A binder for this site on the Mobilization protein has to cover a helical surface where small and hydrophobic side chains lie among arginines, a lysine and an aspartate. The problem is to bury the nonpolar patches without stranding the charges beside them. All structures here are computed, and every change in binding is a prediction model's judgment of the interface, not a measurement.

Target: MAKLSIEARIAQLEARKQALKARLGKQERAIDTRRKVLLGAMLLDTIERARAGQGRPEDRDVAVMLEGWVTRELPGFLKRTIDRTLFADFITSEEGSHTETEQ

Starting binder, a 92-residue minibinder: SEEEAILDYIDAIQILLWLAEFYYARRAGENPEHARKAREAEALQDRAEALKDSLWDALLDTDDPAERRRAVRDARRELGRIERELDAIVAS

Modelled complex:
Amino acid sequence: MAKLSIEARIAQLEARKQALKARLGKQERAIDTRRKVLLGAMLLDTIERARAGQGRPEDRDVAVMLEGWVTRELPGFLKRTIDRTLFADFITSEEGSHTETEQ
Amino acid sequence: SEEEAILDYIDAIQILLWLAEFYYARRAGENPEHARKAREAEALQDRAEALKDSLWDALLDTDDPAERRRAVRDARRELGRIERELDAIVAS
Repeated sequence: MAKLSIEARIAQLEARKQALKARLGKQERAIDTRRKVLLGAMLLDTIERARAGQGRPEDRDVAVMLEGWVTRELPGFLKRTIDRTLFADFITSEEGSHTETEQ
Repeated sequence: SEEEAILDYIDAIQILLWLAEFYYARRAGENPEHARKAREAEALQDRAEALKDSLWDALLDTDDPAERRRAVRDARRELGRIERELDAIVAS
């Protein structure tokens, strides 16, 4: 068995501690990402199915409210033009003056 | 690093698997094939989670660079299989 100095063993323990912290951090971020992705998927799927005349009747009623709220709030929530482009179907102009967000 | 890259790639595939499972599960009552695809995506998600845990365990258990590189290569191979199976679900 190779003999290690006390300093080398402390370095090994510190490296293992950092690896475990990294694993925990990625796990926490993955959970947070998963929650956001699934909520976004549920929201968008509900709206898209309602647009297609599909889904449960109660979901269609909710979809109308959600789409209205999202359309009103997304322009102020999204700061970068590239992000606003991703949501053009919600941010497309209506009676409002939002040509800057479209440009 | 290659270790960070493979862990990030597993995370990315997991997102696709979550979305696939969700999509087909919501449509399962309308089409038995969608019910099957949802179950298959769920099984792939279980495999991806097990792969991520196994890779972390392997990297925690060894200081030897050669052994760590082998763990990464093995993980890439399994992830490739998972990705191909996901592609098959979506394409079918």

The binder meets the target with its first two helices. Each mutant is compared with the parent, the best design up to that point.

The first mutant changes arginine 26 to tryptophan and aspartate 57 to glutamate. Arg26 lies against the target's Asp45 and forms a salt bridge with it, while Asp57 pairs with the target's Arg23. The mutant is predicted to bind far worse, and the model cannot place it with confidence. Tryptophan cannot replace the positive charge, a plausible cause, though the longer acid at 57 may contribute.

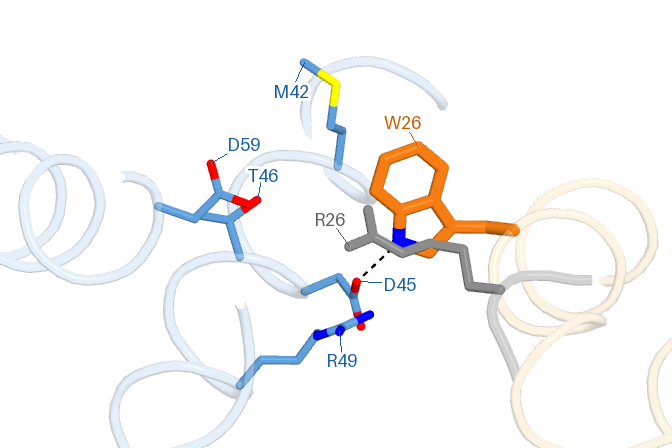
Arginine 26 to tryptophan near target Met42, Asp45, Thr46 and Arg49, with the old side chain gray, the new one orange and target residues blue. Each close-up shows one of several predicted models, with close polar atoms joined by dashes; the text goes by what most predictions agree on, which may be fewer bonds.

Next come isoleucine 15 to asparagine and arginine 27 to methionine. Ile15 rests on the target's Thr33 and Val37; Arg27 bridges to its Asp45 but also sits near the like charge of its Arg49. Predicted affinity decreases sharply, with no reliable pose. Any relief from repulsion seems outweighed by the lost salt bridge, the lost nonpolar contact, or both.

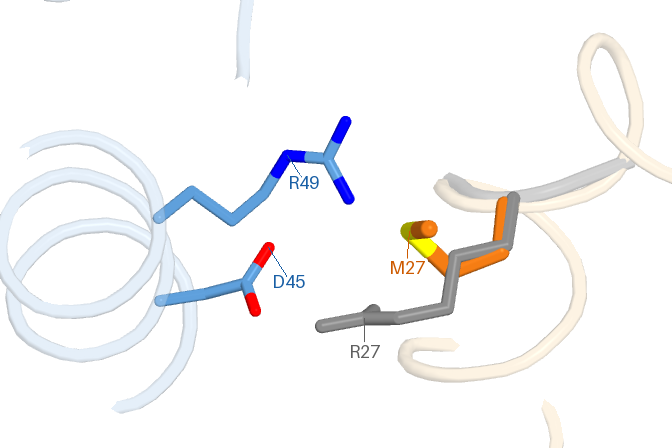
Arginine 27 to methionine, overlaid on the parent's pose beside target Asp45 and Arg49.

Phenylalanine 22 to alanine is paired with leucine 60 to asparagine. Phe22 covers the target's Ala41, Met42 and Asp45, and Leu60 its Ala19 and Leu20. The modelled interaction gets much weaker, and the docking becomes uncertain. Both helices give up a hydrophobic side chain, which probably leaves two target patches poorly covered.

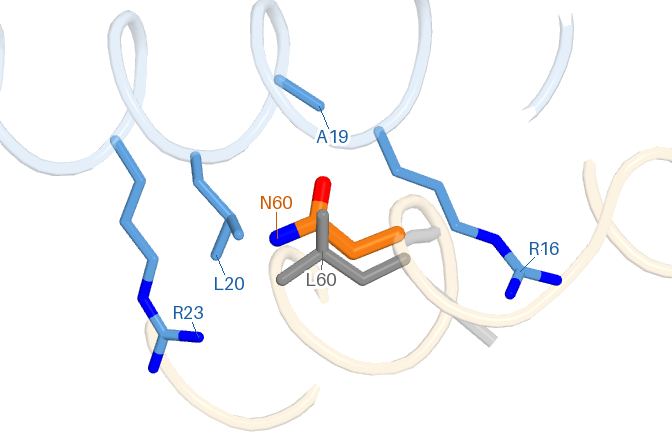
Leucine 60 to asparagine, superposed on the parent's pose with target Arg16, Ala19, Leu20 and Arg23.

Another mutant combines isoleucine 15 to valine, shortening the contact with target Thr33 and Val37, and glutamate 30 to serine, replacing the partner of target Arg49. It is inferior by the score and has no dependable pose. Serine is short and neutral, so a missing ion pair is a reasonable suspect, but valine cannot be cleared.

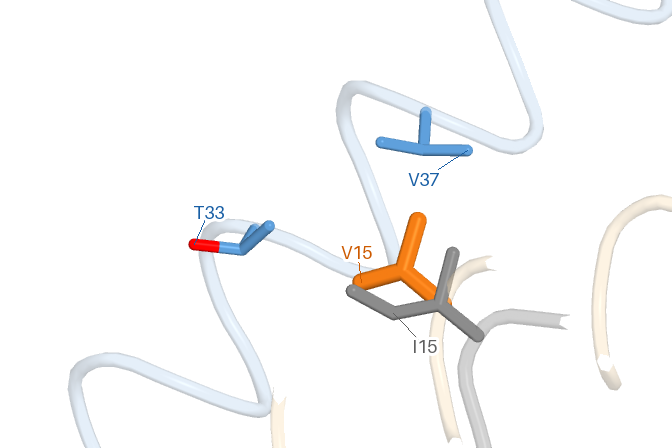
Isoleucine 15 to valine beside target Thr33 and Val37.

Tryptophan 18 to tyrosine comes with leucine 60 to isoleucine. Trp18 leans on the target's Arg34, and Leu60 on its Ala19 and Leu20. Predicted affinity increases, and this mutant becomes the parent. Tyr18 keeps the packing against Arg34 and adds a hydrogen bond to it, while Ile60 touches Arg16 and Leu20. Either the added polar contact or the reshaped hydrophobic one could account for the gain.

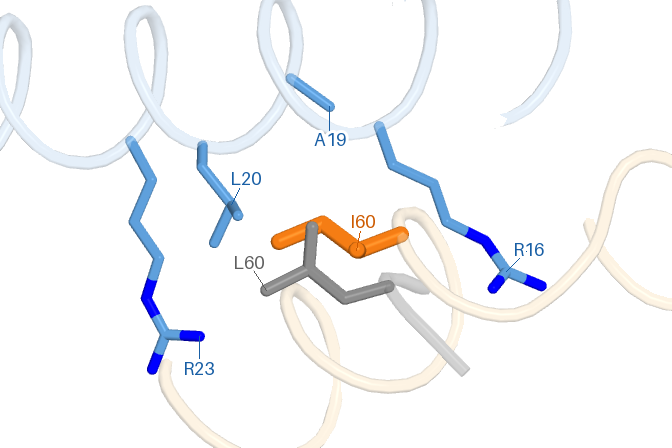
Leucine 60 to isoleucine among target Arg16, Ala19, Leu20 and Arg23.

Two acids then trade lengths: aspartate 11 to glutamate and glutamate 30 to aspartate. In the parent they form salt bridges with the target's Lys26 and Arg49, respectively. The predicted effect is negative. Glu11 merely lies against Lys26, and Asp30 makes no lasting contact with the target. Both charges are preserved, yet both bridges disappear, which suggests that geometry matters as well as charge.

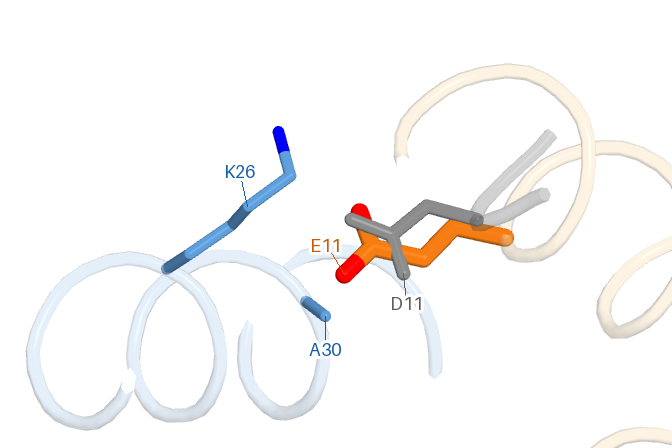
Aspartate 11 to glutamate near target Lys26 and Ala30.

Aspartate 8 to serine and glutamate 30 to glutamine neutralize binder residues that pair with target Lys26 and Arg49. This mutant is predicted to bind much worse, and its position on the target is unresolved. Glutamine has the reach of glutamate without its charge, and hydrogen bonding alone may be a poor substitute at one or both sites.

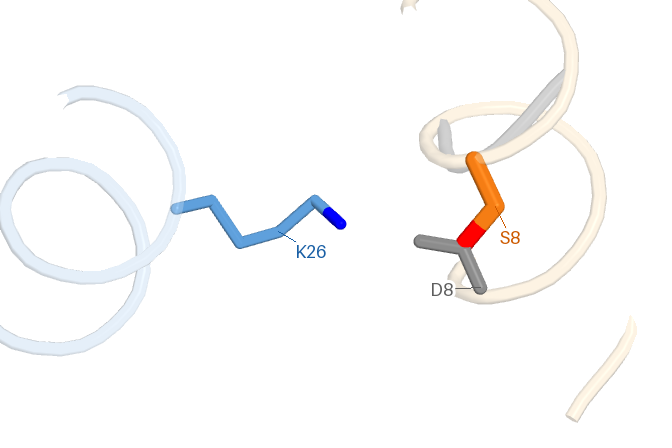
Aspartate 8 to serine, laid over the parent's pose next to target Lys26.

Glutamate 30 to aspartate is now tried with tryptophan 56 to tyrosine. Glu30 holds the target's Arg49, and Trp56 spans its Ala22, Arg23 and Lys26. The mutant is far inferior by the score, with no trustworthy placement. The drop exceeds that of the earlier Asp30 mutant, hinting that the smaller ring covers this stretch less well, although the accompanying mutations differ.

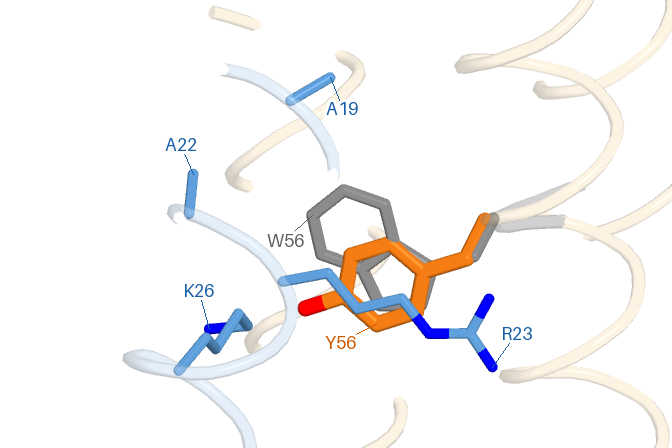
Tryptophan 56 to tyrosine against target Ala19, Ala22, Arg23 and Lys26.

The next pair is isoleucine 15 to leucine and phenylalanine 22 to proline. In this parent Ile15 contacts the target's Arg34 and Val37, and Phe22 its Ala41, Met42 and Asp45. Predicted affinity decreases steeply, and no convincing complex emerges. Proline removes the aromatic ring and lacks the backbone NH that a helix uses, making it the likelier cause.

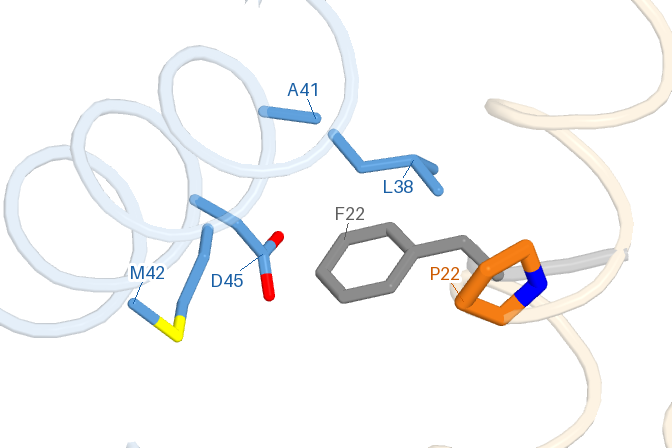
Phenylalanine 22 to proline, overlaid on the parent's pose with target Leu38, Ala41, Met42 and Asp45.

Glutamate 30 to leucine accompanies isoleucine 60 to methionine, altering the bridge to target Arg49 and the packing on target Arg16 and Leu20. The predicted effect is strongly negative, and the binding mode is uncertain. Leucine offers arginine no countercharge; methionine stays hydrophobic but is more flexible, and its share of the loss is unknown.

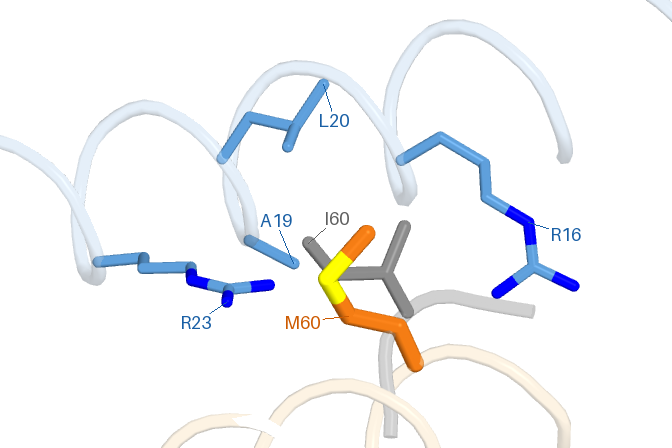
Isoleucine 60 to methionine near target Arg16, Ala19, Leu20 and Arg23.

Aspartate 11 to glutamate returns, together with isoleucine 15 to arginine. Asp11 pairs with the target's Lys26, and Ile15 sits on its Arg34 and Val37. The modelled interaction gets stronger, and both mutations pass into the new parent. Glu11 keeps the salt bridge this time, Arg15 only grazes the target's Thr33, and the binder's Tyr18 gains contact with Val37 and Leu38. The benefit may be indirect, with Tyr18 settling onto more nonpolar surface. Position 15 evidently need not be hydrophobic, which makes the accompanying mutations stronger suspects in its earlier losses.

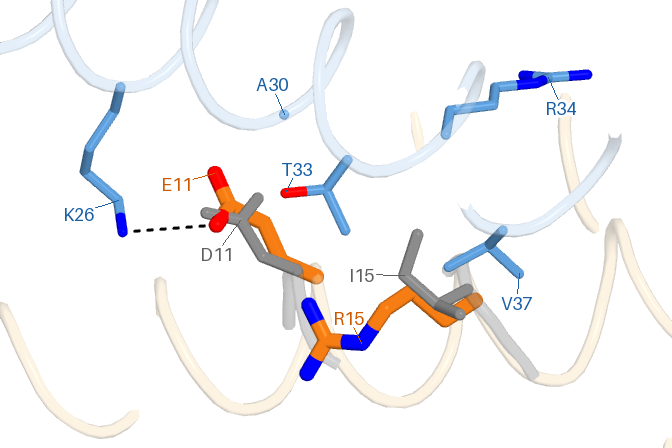
Aspartate 11 to glutamate and isoleucine 15 to arginine, facing target Lys26, Ala30, Thr33, Arg34 and Val37.

Leucine 7 to isoleucine is combined with aspartate 53 to phenylalanine. Leu7 just brushes the target's Lys26, whereas Asp53 forms a salt bridge with its Arg23. The mutant is predicted to bind far worse and cannot be docked reliably. A bulky nonpolar ring in place of a small polar partner for Arg23 seems the more probable cause.

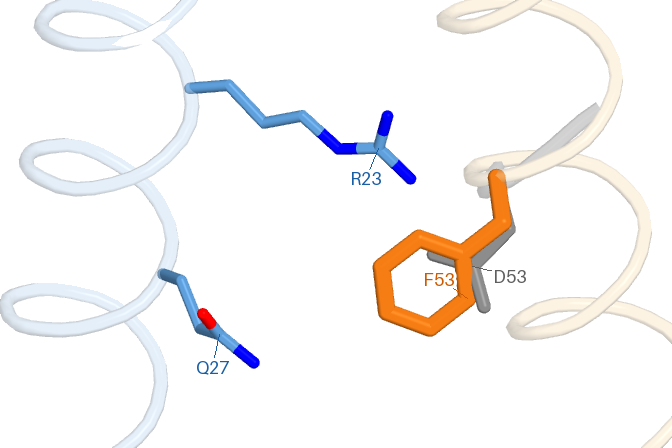
Aspartate 53 to phenylalanine, superposed on the parent's pose beside target Arg23 and Gln27.

Leucine 7 to methionine and tyrosine 18 to glutamate change the same slight contact with Lys26 and the ring lying across target Arg34, Val37 and Leu38. The modelled interaction gets far weaker, leaving the pose in doubt. Glutamate could in principle pair with Arg34, but it would put a charge against two hydrophobic residues that the ring probably suits better.

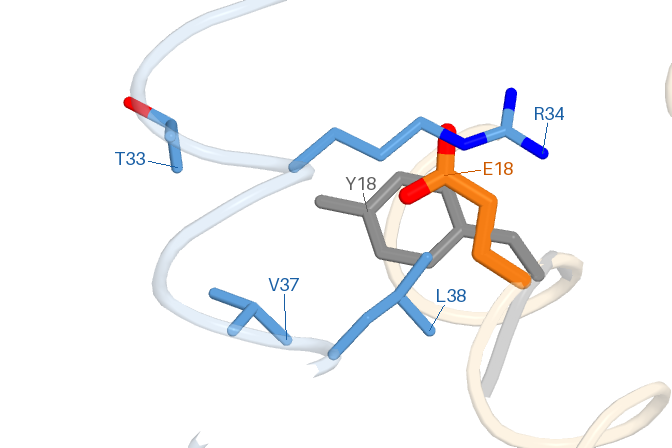
Tyrosine 18 to glutamate, laid over the parent's pose with target Thr33, Arg34, Val37 and Leu38.

Aspartate 57 to asparagine goes with isoleucine 60 to asparagine. Asp57 bridges to the target's Arg23, and Ile60 here contacts its Ala19 and Leu20. Predicted affinity decreases greatly, and the model settles on no firm arrangement. Both Asn60 mutants fare badly, consistent with a need for nonpolar packing there, though this one also gives up a charge.

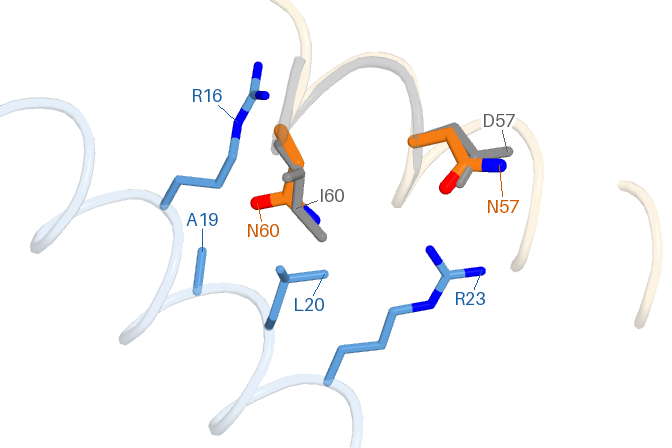
Aspartate 57 and isoleucine 60 each to asparagine, overlaid on the parent's pose near target Arg16, Ala19, Leu20 and Arg23.

On the second helix, glutamine 45 to aspartate is made alongside aspartate 53 to asparagine. Gln45 hardly reaches the target's Arg34, and Asp53 pairs with its Arg23. The mutant is superior by the score and becomes the parent. The binder's new Asp45 forms a salt bridge with Arg34, Asn53 hydrogen-bonds to Arg23, and the binder's Tyr23 now touches the target's own Asp45. The charge is plausibly better spent on Arg34, since Arg23 still has the binder's Asp57, but neither mutation is tested alone.

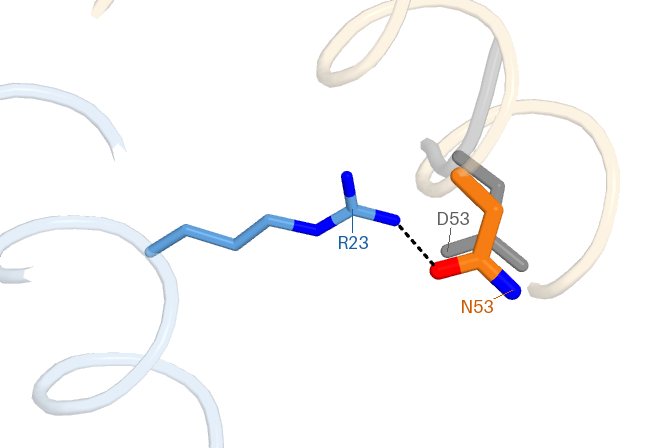
Aspartate 53 to asparagine beside target Arg23.

Isoleucine 13 to valine is paired with glutamate 30 to aspartate. Ile13 has no persistent target contact, and Glu30 bridges to the target's Arg49. The predicted effect is large and negative. Neither new residue holds a contact, the binder shifts, and its Ile60 leaves the target's Arg16. The shorter acid again seems unable to reach Arg49, although valine could have an effect within the binder.

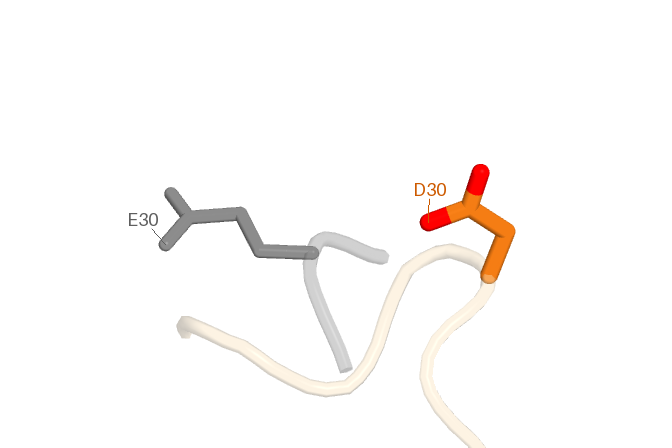
Glutamate 30 to aspartate, with the parent laid onto the mutant's pose and no target residue close enough to draw.

The best design is the parent carrying Glu11, Arg15, Tyr18, Asp45, Asn53 and Ile60. It is predicted to bind far better than the starting binder, and its modelled interface is confident.

Final binder: SEEEAILDYIEAIQRLLYLAEFYYARRAGENPEHARKAREAEALDDRAEALKNSLWDALIDTDDPAERRRAVRDARRELGRIERELDAIVAS

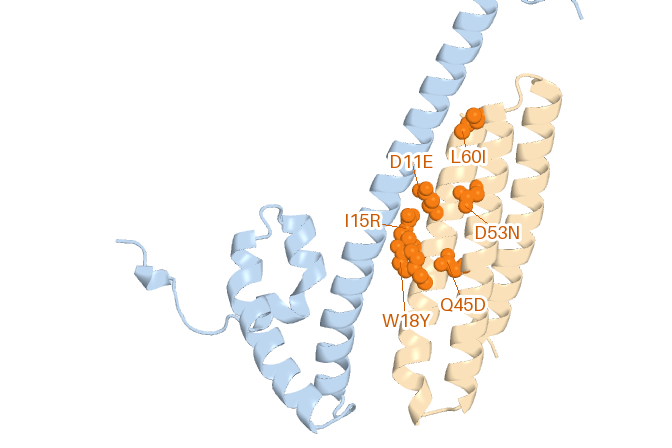
The final complex, with the target pale blue, the binder pale orange and side chains that differ from the start as orange spheres.

The predictions favor hydrophobic packing flanked by well-placed charges, with the caution that every mutation is seen in a pair. On the first helix, that means aromatics at 18, over target Arg34, Val37 and Leu38, and at 22, over Ala41 and Met42, supported by the untested Leu19 on Val37. On the second, it means Trp56 across target Ala22, Arg23 and Lys26, and a branched hydrophobic residue at 60 against Arg16, Ala19 and Leu20.

Around these, the favored design offers Asp8 to target Lys26, Arg26 and Arg27 to target Asp45, its own Asp45 to Arg34, and Asp57 and a small polar residue at 53 to Arg23. Glutamate at 30, facing Arg49, has the most consistent support: every mutant that shortens or neutralizes it scores worse. Positions 11 and 15 look more adaptable, and neither is among the final design's main contacts. The predictions argue against shrinking the rings at 22 and 56, putting proline in the first helix, placing an acid at 18, asparagine at 60 or a bulky ring at 53, and leaving the target's interface charges without partners that can reach them.